The target was a restriction endonuclease from Actinomycetes.

Target sequence: MADWHARKEAGDRHEHRVARELEERGWTVQLCGQGTYPAAIQRALSRTDSQLRQFPDLIAARGTDVITIDAKTRMHSLHTGRYTISRKCLIAGLHFLGAHAPIPLYYVFGQMGVLTPAEVMHYGSIGFRHPSGSYYLVNSHLAHRFDDVFGAPVNSMTA

Starting minibinder sequence: MTEKQQSQQAIVRALGAIFPTEDAALLESLDREAEERAARGEPDADPDWGGLTHAEKRVVLAEVFQAMRDENAALLRKFEEENRRE

Structure prediction before any mutation:
């Protein structure tokens, strides 16, 4: 049964789309977000405000090159096309990079734009939401194209 | 060994290096949560865990962590055996 037909409570989600796009570009991909953990681990995570709740959604490799990906579906505004990421998520991403260097982490947003945590910090503007949440806004035109980071689909590389 | 097999092996190795750090961090977070519950006067037995105490939660998590490590090690041995046959 194909993945896009098998899962009734998950419609197609952004992270599955990102996984398929990576596979078309020659990457081997595994889901690794907290939804894939045994129930005991998920229960422990739900009770804490740990940065570990922000573990990357995907791990992928092409040969020996290993990367991680956090699939971000949200945009701040339809009118502006700006990507948003919570400051809490960004700090967790930086912590992941510090703990697991040299494995890189990429954010892939809903329009397949790609940013690293460092680029979000560099390009982003800090916004605040009531009551006290903070977040970064990044103009989507500053994101890298998916193909520039991960390669072109193998069938179209020569065209 | 194919590039797909090499890629699968690379992922398994990377997760094997990542999980011990993440497991330890999760246990530290669980310990902190238990301290906060005690500070709020909550009973140690936790209804969200079917009545398990903090010590019992740690045992459950340690067993899950060990099972995950065992599965990962088995996959690595399988890849290494396949590589030798070539």
């Amino acid at each position: 049964m194909a993945d896009w037909h098998a899962r009734k409570e998950a419609g197609d989600r952004h992270e599955h789309r990102v996984a398929r796009e990576l596979e078309e570009r020659g990457w081997t991909v595994q889901l690794c977000g907290q939804g894939t953990y045994p129930a005991a681990i998920q229960r422990a995570l739900s009770r804490t405000d740990s940065q570990l709740r922000q573990f990357p959604d995907l791990i992928a490799a092409r040969g020996t090159d290993v990367i991680t990906i956090d699939a971000k579906t949200r945009m701040h505004s339809l009118h502006t096309g700006r990507y948003t990421i919570s400051r809490k998520c960004l700090i967790a991403g930086l912590h992941f990079l510090g703990a697991h260097a040299p494995i890189p982490l990429y954010y892939v947003f809903g329009q397949m734009g790609v940013l690293t945590p460092a680029e979000v910090m560099h390009y982003g503007s800090i916004g605040f939401r009531h009551p006290s949440g903070s977040y970064y806004l990044v103009n989507s035109h500053l994101a890298h194209r998916f193909d520039d980071v991960f390669g072109a689909p193998v069938n179209s590389m020569t065209a | 060994m194919t590039e797909k097999q090499q890629s699968q092996q690379a992922i398994v190795r990377a997760l094997g290096a990542i999980f011990p750090t993440e497991d330890a961090a999760l246990l530290e977070s669980l310990d902190r949560e238990a301290e906060e519950r005690a500070a709020r006067g909550e009973p140690d037995a936790d209804p969200d865990w079917g009545g398990l105490t903090h010590a019992e939660k740690r045992v459950v998590l340690a067993e899950v962590f060990q099972a995950m490590r065992d599965e990962n090690a088995a996959l690595l041995r399988k890849f290494e055996e396949e590589n030798r046959r070539e």

All structures and effects on binding described here were computational predictions, and none was measured.

## Candidate 1

For this binder, A25S with L61D was predicted to hinder binding severely. Binder L61, in the second helix, had packed against target A40 and I41, while A25, in the first helix, had no stable contact. The candidate could not be placed reliably on the target. A charge facing a nonpolar patch was the likelier cause, although the changes were not tested separately. The starting design remained the template.

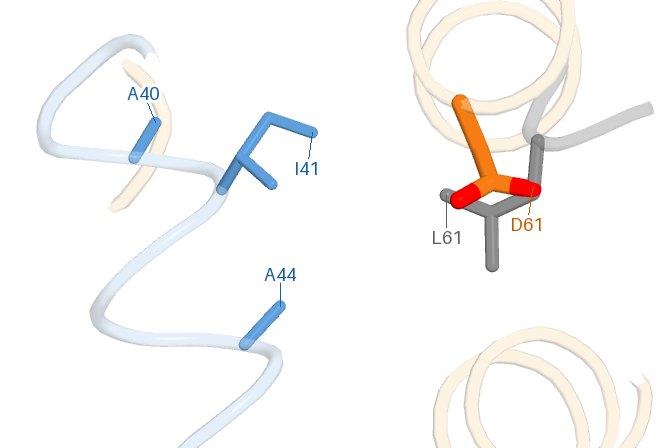
L61D beside target A40, I41 and A44, with the old side chain gray, the new one orange and target residues blue. Only one of the repeated predictions is pictured each time, with dashes for its possible hydrogen bonds; the description keeps to bonds found in a majority of the models.

## Candidate 2

Put simply, E22D and S29D made the binder stick less tightly in the model. In the first helix, E22 had packed on target F55 and H100 and hydrogen-bonded to the latter, and S29 had rested on target T48. Neither aspartate held a contact, perhaps because D22 was too short and D29 lay near the target's acidic D49. Binder L61 and V64 also lost some packing. The template was kept.

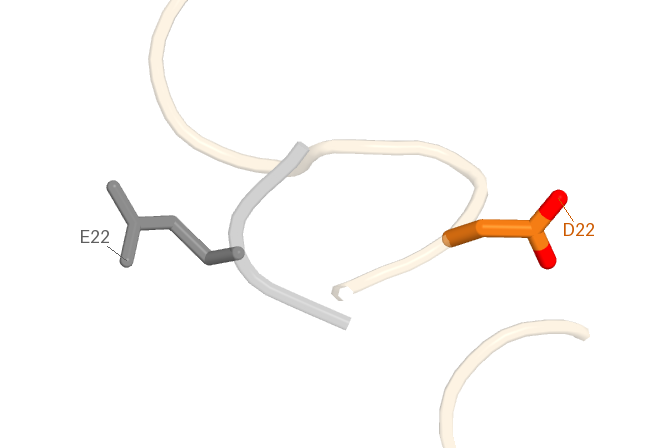
E22D, with the old binder laid onto the new pose and no target residue close enough to draw.

## Candidate 3

Carrying A10E and L15W, the modelled complex appeared far less stable than the template, and both changes were dropped. In the first helix, A10 had grazed target A61, G63, T64 and V66, and L15 had packed on target I59. No dependable pose emerged. Either larger side chain might have crowded the helix away from the target's strands.

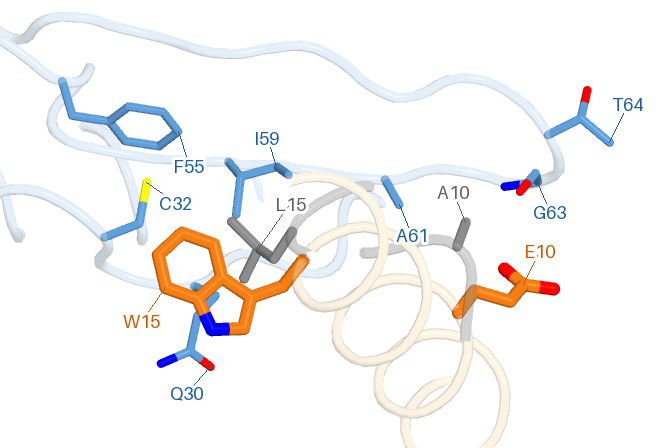
L15W and A10E near target Q30, C32, F55, I59, A61, G63 and T64.

## Candidate 4

A10L with I18L was predicted to hinder binding greatly, leaving the template unchanged. Binder L10 gained packing on target T64 and V66, but binder E3, Q6 and S7 lost contacts with target G63, as though the added bulk had lifted the start of the helix. Further along, L18 kept target F55, F96 and H100 but lost I103. Either defect could have contributed.

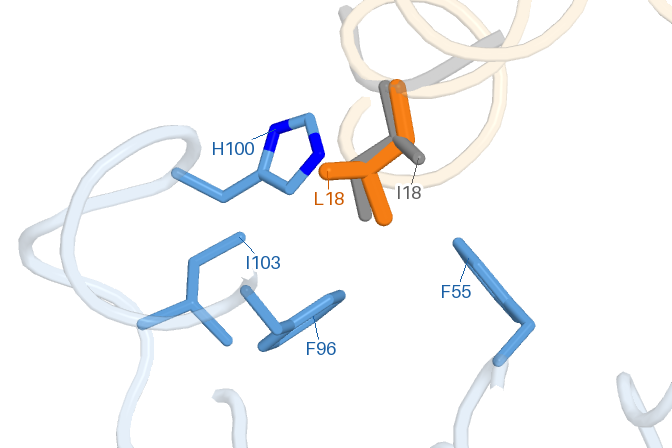
I18L among target F55, F96, H100 and I103.

## Candidate 5

E33Q and R37K made the binder stick more tightly in the prediction. Late in the first helix, E33 had packed on target R47, whereas Q33 hydrogen-bonded to that residue's backbone. An amide can donate a hydrogen bond, which a charged carboxylate cannot, and this may explain the gain. Binder position 37 had no lasting contact with either side chain, and binder E3 lost its packing on target G63. Both changes entered the template.

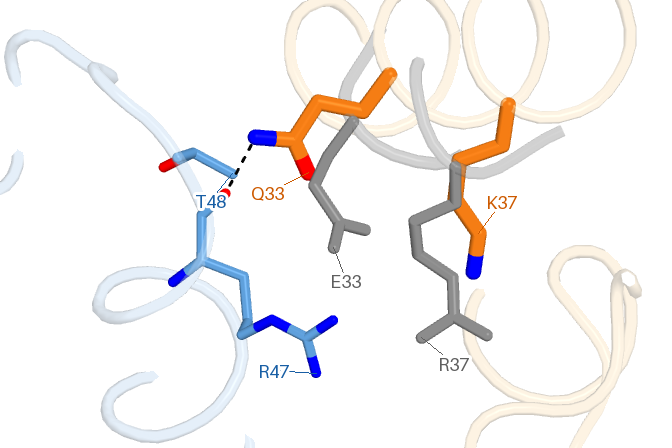
E33Q and R37K, shown with target R47 and T48.

## Candidate 6

With E22M and W49F, the computed complex appeared less stable than the template, which was retained. Binder M22 kept target L52 and F55 and reached Y37, but gave up the glutamate's packing and hydrogen bond with H100. In the loop between the binder's helices, F49 met target A40, R43 and A44 just as tryptophan had, though with a smaller ring. Binder I18 also lost target I103. The cost could not be assigned to either change.

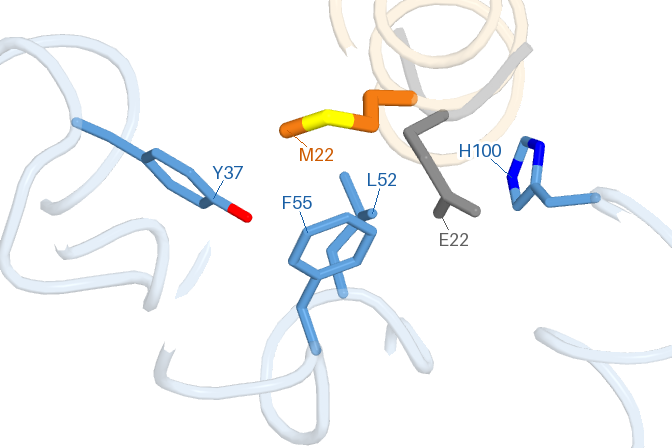
E22M near target Y37, L52, F55 and H100.

## Candidate 7

For this binder, I11V with S29A was predicted to weaken binding sharply, and neither was adopted. Binder I11 had spanned target T28, Q30, I59, A60 and A61 on the strands. Valine, one carbon smaller, lost Q30 and I59, suggesting an underfilled site. Binder A29 gave up the serine's faint contact with the target loop from T48 to S50. Binder L26 and D48 gained some packing, while I18 lost target I103.

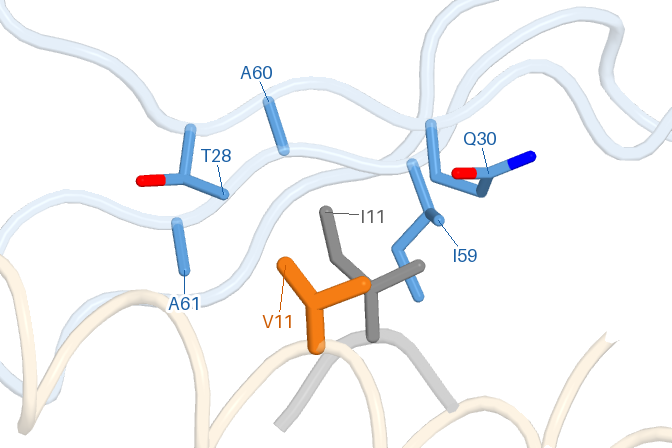
I11V against target T28, Q30, I59, A60 and A61.

## Candidate 8

Put simply, I18F and A25I tightened the predicted hold on the target. Binder F18 kept target F55, H100 and I103 and added I59, T68 and F96, consistent with a ring filling a roomy, partly aromatic pocket. Binder I25 packed on target Q51 and L52, where alanine had made no steady contact. Binder S29 gained a hydrogen bond to target S50, although E22 let go of target H100. Either change or both could have driven the gain, and both were carried forward.

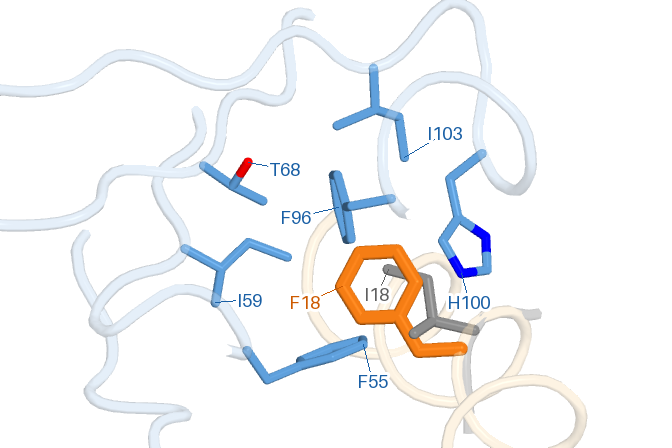
I18F among target F55, I59, T68, F96, H100 and I103.

## Candidate 9

Carrying L15V and D23E, the complex appeared less stable in the model, so the template stood. Binder V15 only brushed target I59, on which leucine had packed, and neither acid at binder position 23 engaged the target. Binder F18 and E22 lost target T68 and L52, respectively. The shortened side chain probably mattered most, and a new salt bridge from binder R32 to target D49 did not make up the loss.

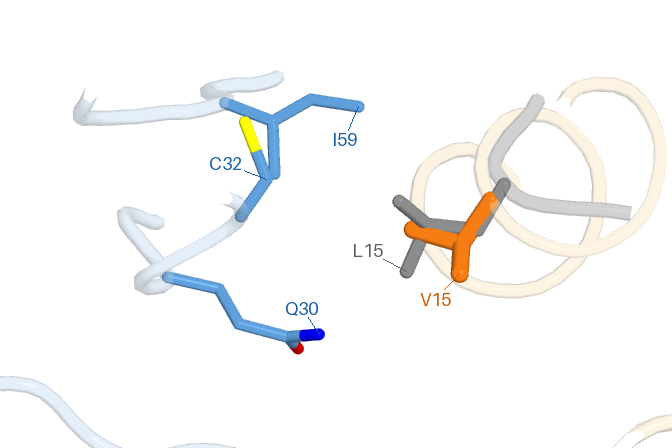
L15V beside target Q30, C32 and I59.

## Candidate 10

Q6R with S7A was predicted to hinder binding and was not kept. Near the start of the first helix, S7 had packed on target T28 and A61 and hydrogen-bonded to the backbone of A61 and G63. Alanine, lacking the hydroxyl, kept only the A61 packing, and binder R6 met G63 more loosely than glutamine had. Losing the serine's bonds plausibly loosened this end, although binder E3 gained a bond to the G63 backbone.

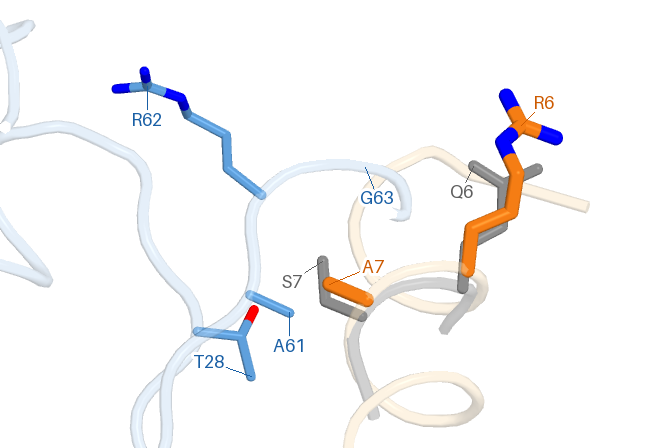
S7A and Q6R near target T28, A61, R62 and G63.

## Candidate 11

E3Q and A10E made the binder stick far less tightly in the prediction, and the template was unchanged. Binder E3 had packed on target G63, and A10 had lain lightly against the same turn. No credible pose was found. Since A10E had also accompanied this result in candidate 3, the likelier explanation was a large, charged side chain in a tight space.

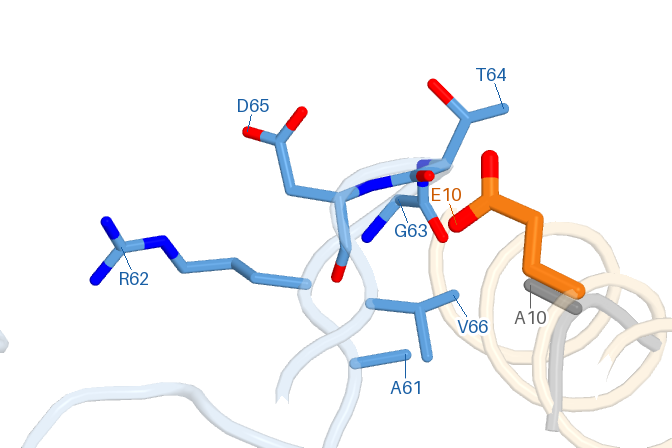
A10E, laid onto the earlier design's pose, beside target A61, R62, G63, T64, D65 and V66.

## Candidate 12

With A17L and I25F, the modelled complex appeared less stable than the template, and the pair was discarded. Binder L17 lost alanine's slight contact with target H100. Binder F25 left target Q51 and L52 for A99, suggesting that the ring did not fit where isoleucine had sat. Binder S29 lost its bond to target S50, while binder E22 regained its bond to H100.

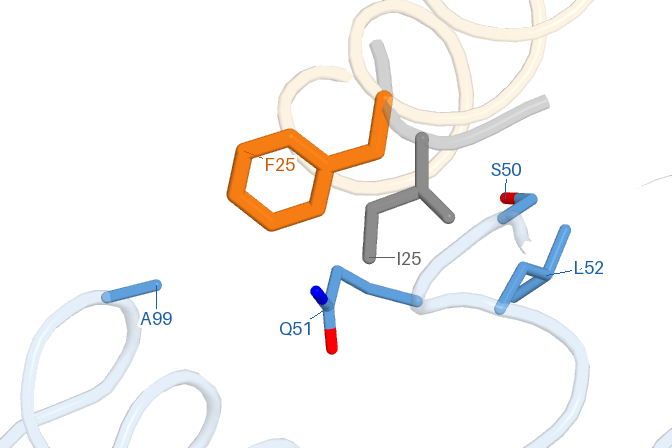
I25F with target S50, Q51, L52 and A99.

## Candidate 13

For this binder, E22K with D23E was predicted to help binding, and both joined the template. Binder K22 kept the packing on target L52 and F55, added Y37 and hydrogen-bonded to the backbone of C32. Methionine had made the same packing contacts in candidate 6, so lysine's terminal amine may have been the useful addition. Binder position 23 again made no steady contact. Binder L26 and L30 gained target L52 and T48, respectively, and M68 lost target I41.

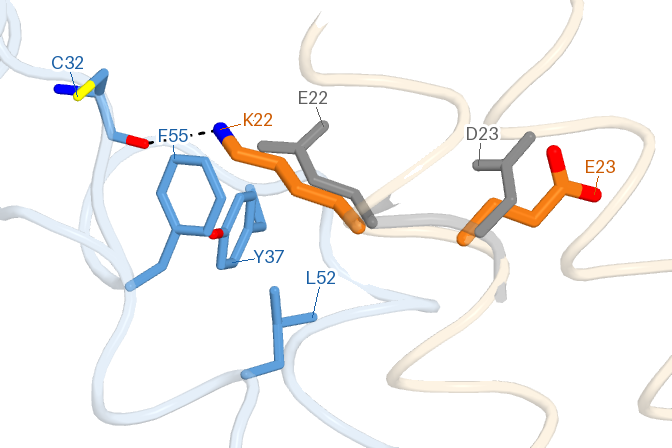
E22K and D23E, shown with target C32, Y37, L52 and F55.

## Candidate 14

Put simply, I11V and L15N greatly loosened the predicted hold, and the template stayed. Binder I11 and L15, one helical turn apart, had both packed on target I59, with I11 also covering its neighbors on the strands. The candidate had no reliable pose. Shrinking one side chain and making the other polar probably undermined this shared nonpolar contact, in line with candidates 7 and 9.

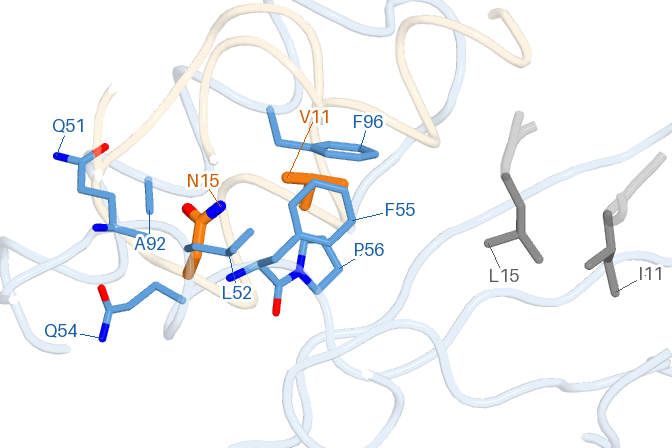
I11V and L15N, laid onto the earlier design's pose, with target Q51, L52, Q54, F55, P56, A92 and F96.

## Candidate 15

Carrying S7E and L75Y, the computed complex appeared about as stable as the template, which was not replaced. Binder E7 lost serine's bond to the target A61 backbone but kept that to G63 and added one to T28. Binder K4 gained bonds to target G26 and T28, while E3 and Q6 lost their packing, so gains and losses may have cancelled. Position 75, in the binder's second helix, stayed clear of the target.

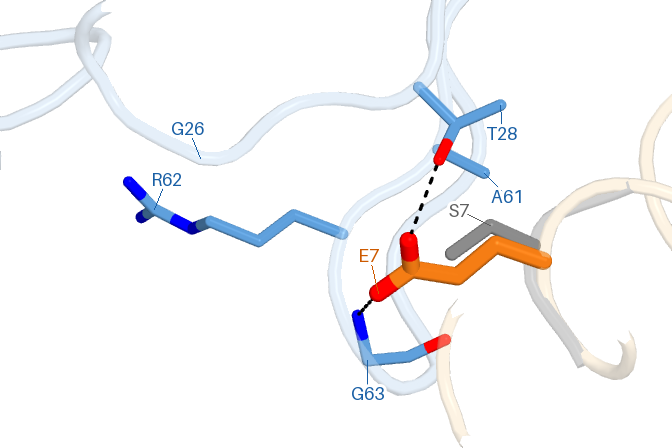
S7E near target G26, T28, A61, R62 and G63.

## Candidate 16

A17S with F79M was predicted to be roughly binding-neutral and was not carried forward. Binder S17 skimmed target H100 as alanine had, and position 79, late in the second helix, had no steady contact before or after. The result suited a small substitution at the rim paired with one outside the interface.

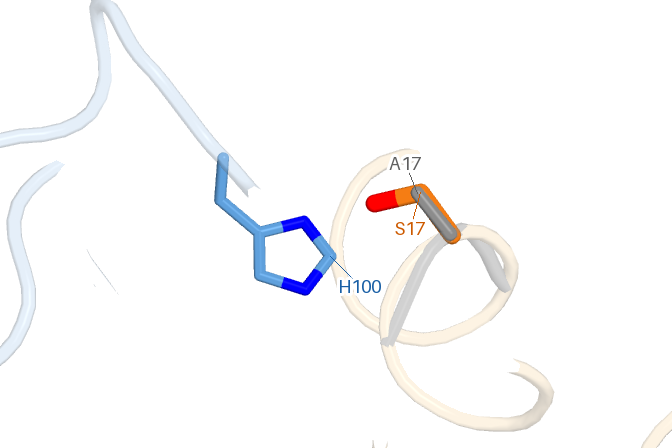
A17S beside target H100.

## Candidate 17

F18L and L30E made the binder stick much less tightly in the model, and both were rejected. Binder L18 kept target I59, F96 and H100 and added P56, but lost F55, T68 and I103. As in candidate 4, leucine seemed to fill this pocket poorly. Binder E30 lost leucine's packing on target T48 and only brushed A44 and R47. That arginine gained a salt bridge with binder D46 but also lay near the like-charged binder K57.

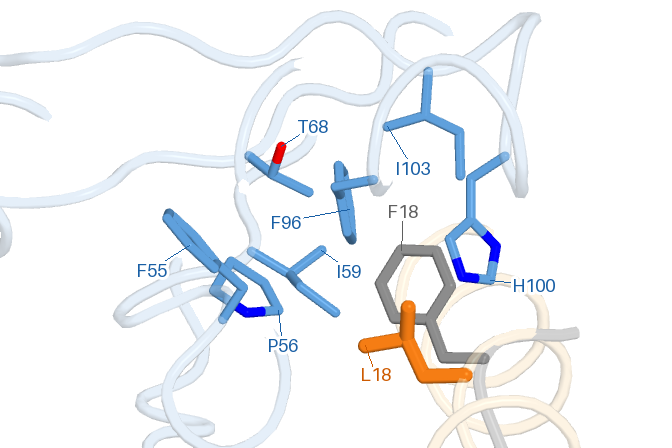
F18L among target F55, P56, I59, T68, F96, H100 and I103.

## Final design

Candidate 13 was the best overall, with a confidently modelled interface and far better predicted binding than the start. It carried I18F, E22K, D23E, A25I, E33Q and R37K.

Final sequence: MTEKQQSQQAIVRALGAFFPTKEAILLESLDRQAEEKAARGEPDADPDWGGLTHAEKRVVLAEVFQAMRDENAALLRKFEEENRRE

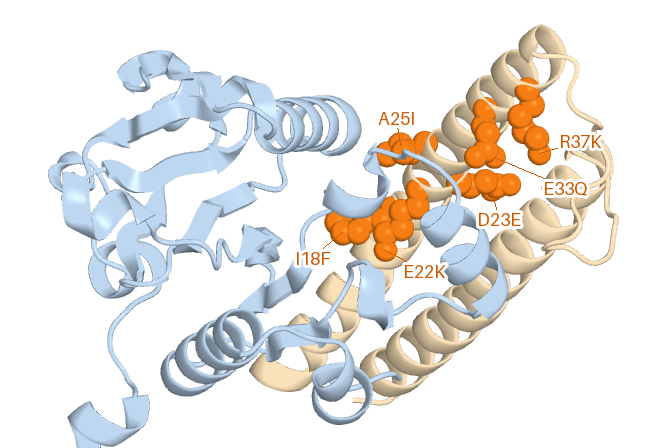
The final complex, with the target pale blue, the binder pale orange and side chains that differ from the start as orange spheres.

## What the predictions favored

Because changes came in pairs, each positional preference was an inference. The predictions favored closely fitted nonpolar side chains along the binder's first helix: I11 and L15 over target I59 and the adjoining strands, F18 in the pocket around target F55, F96 and I103, and I25 against target Q51 and L52. Binder L26, L30 and W49 covered the target between A40 and L52, while L61, V64, F65 and M68 covered target P38, A40 and I41.

Polar side chains appeared useful where they could bond to the target's backbone: serine or glutamate at binder position 7 with G63, lysine at 22 with C32, and glutamine at 33 with R47. Binder T21 and S29 bonded to target H100 and S50, and binder D48 formed a salt bridge with R47.

The predictions argued against enlarging binder A10, shortening I11, replacing L15 with a smaller, polar or much bulkier residue, and placing leucine at 18, phenylalanine at 25 or acids at 29, 30 and 61. Serine at 17 and the changes at 75 and 79 seemed to matter little.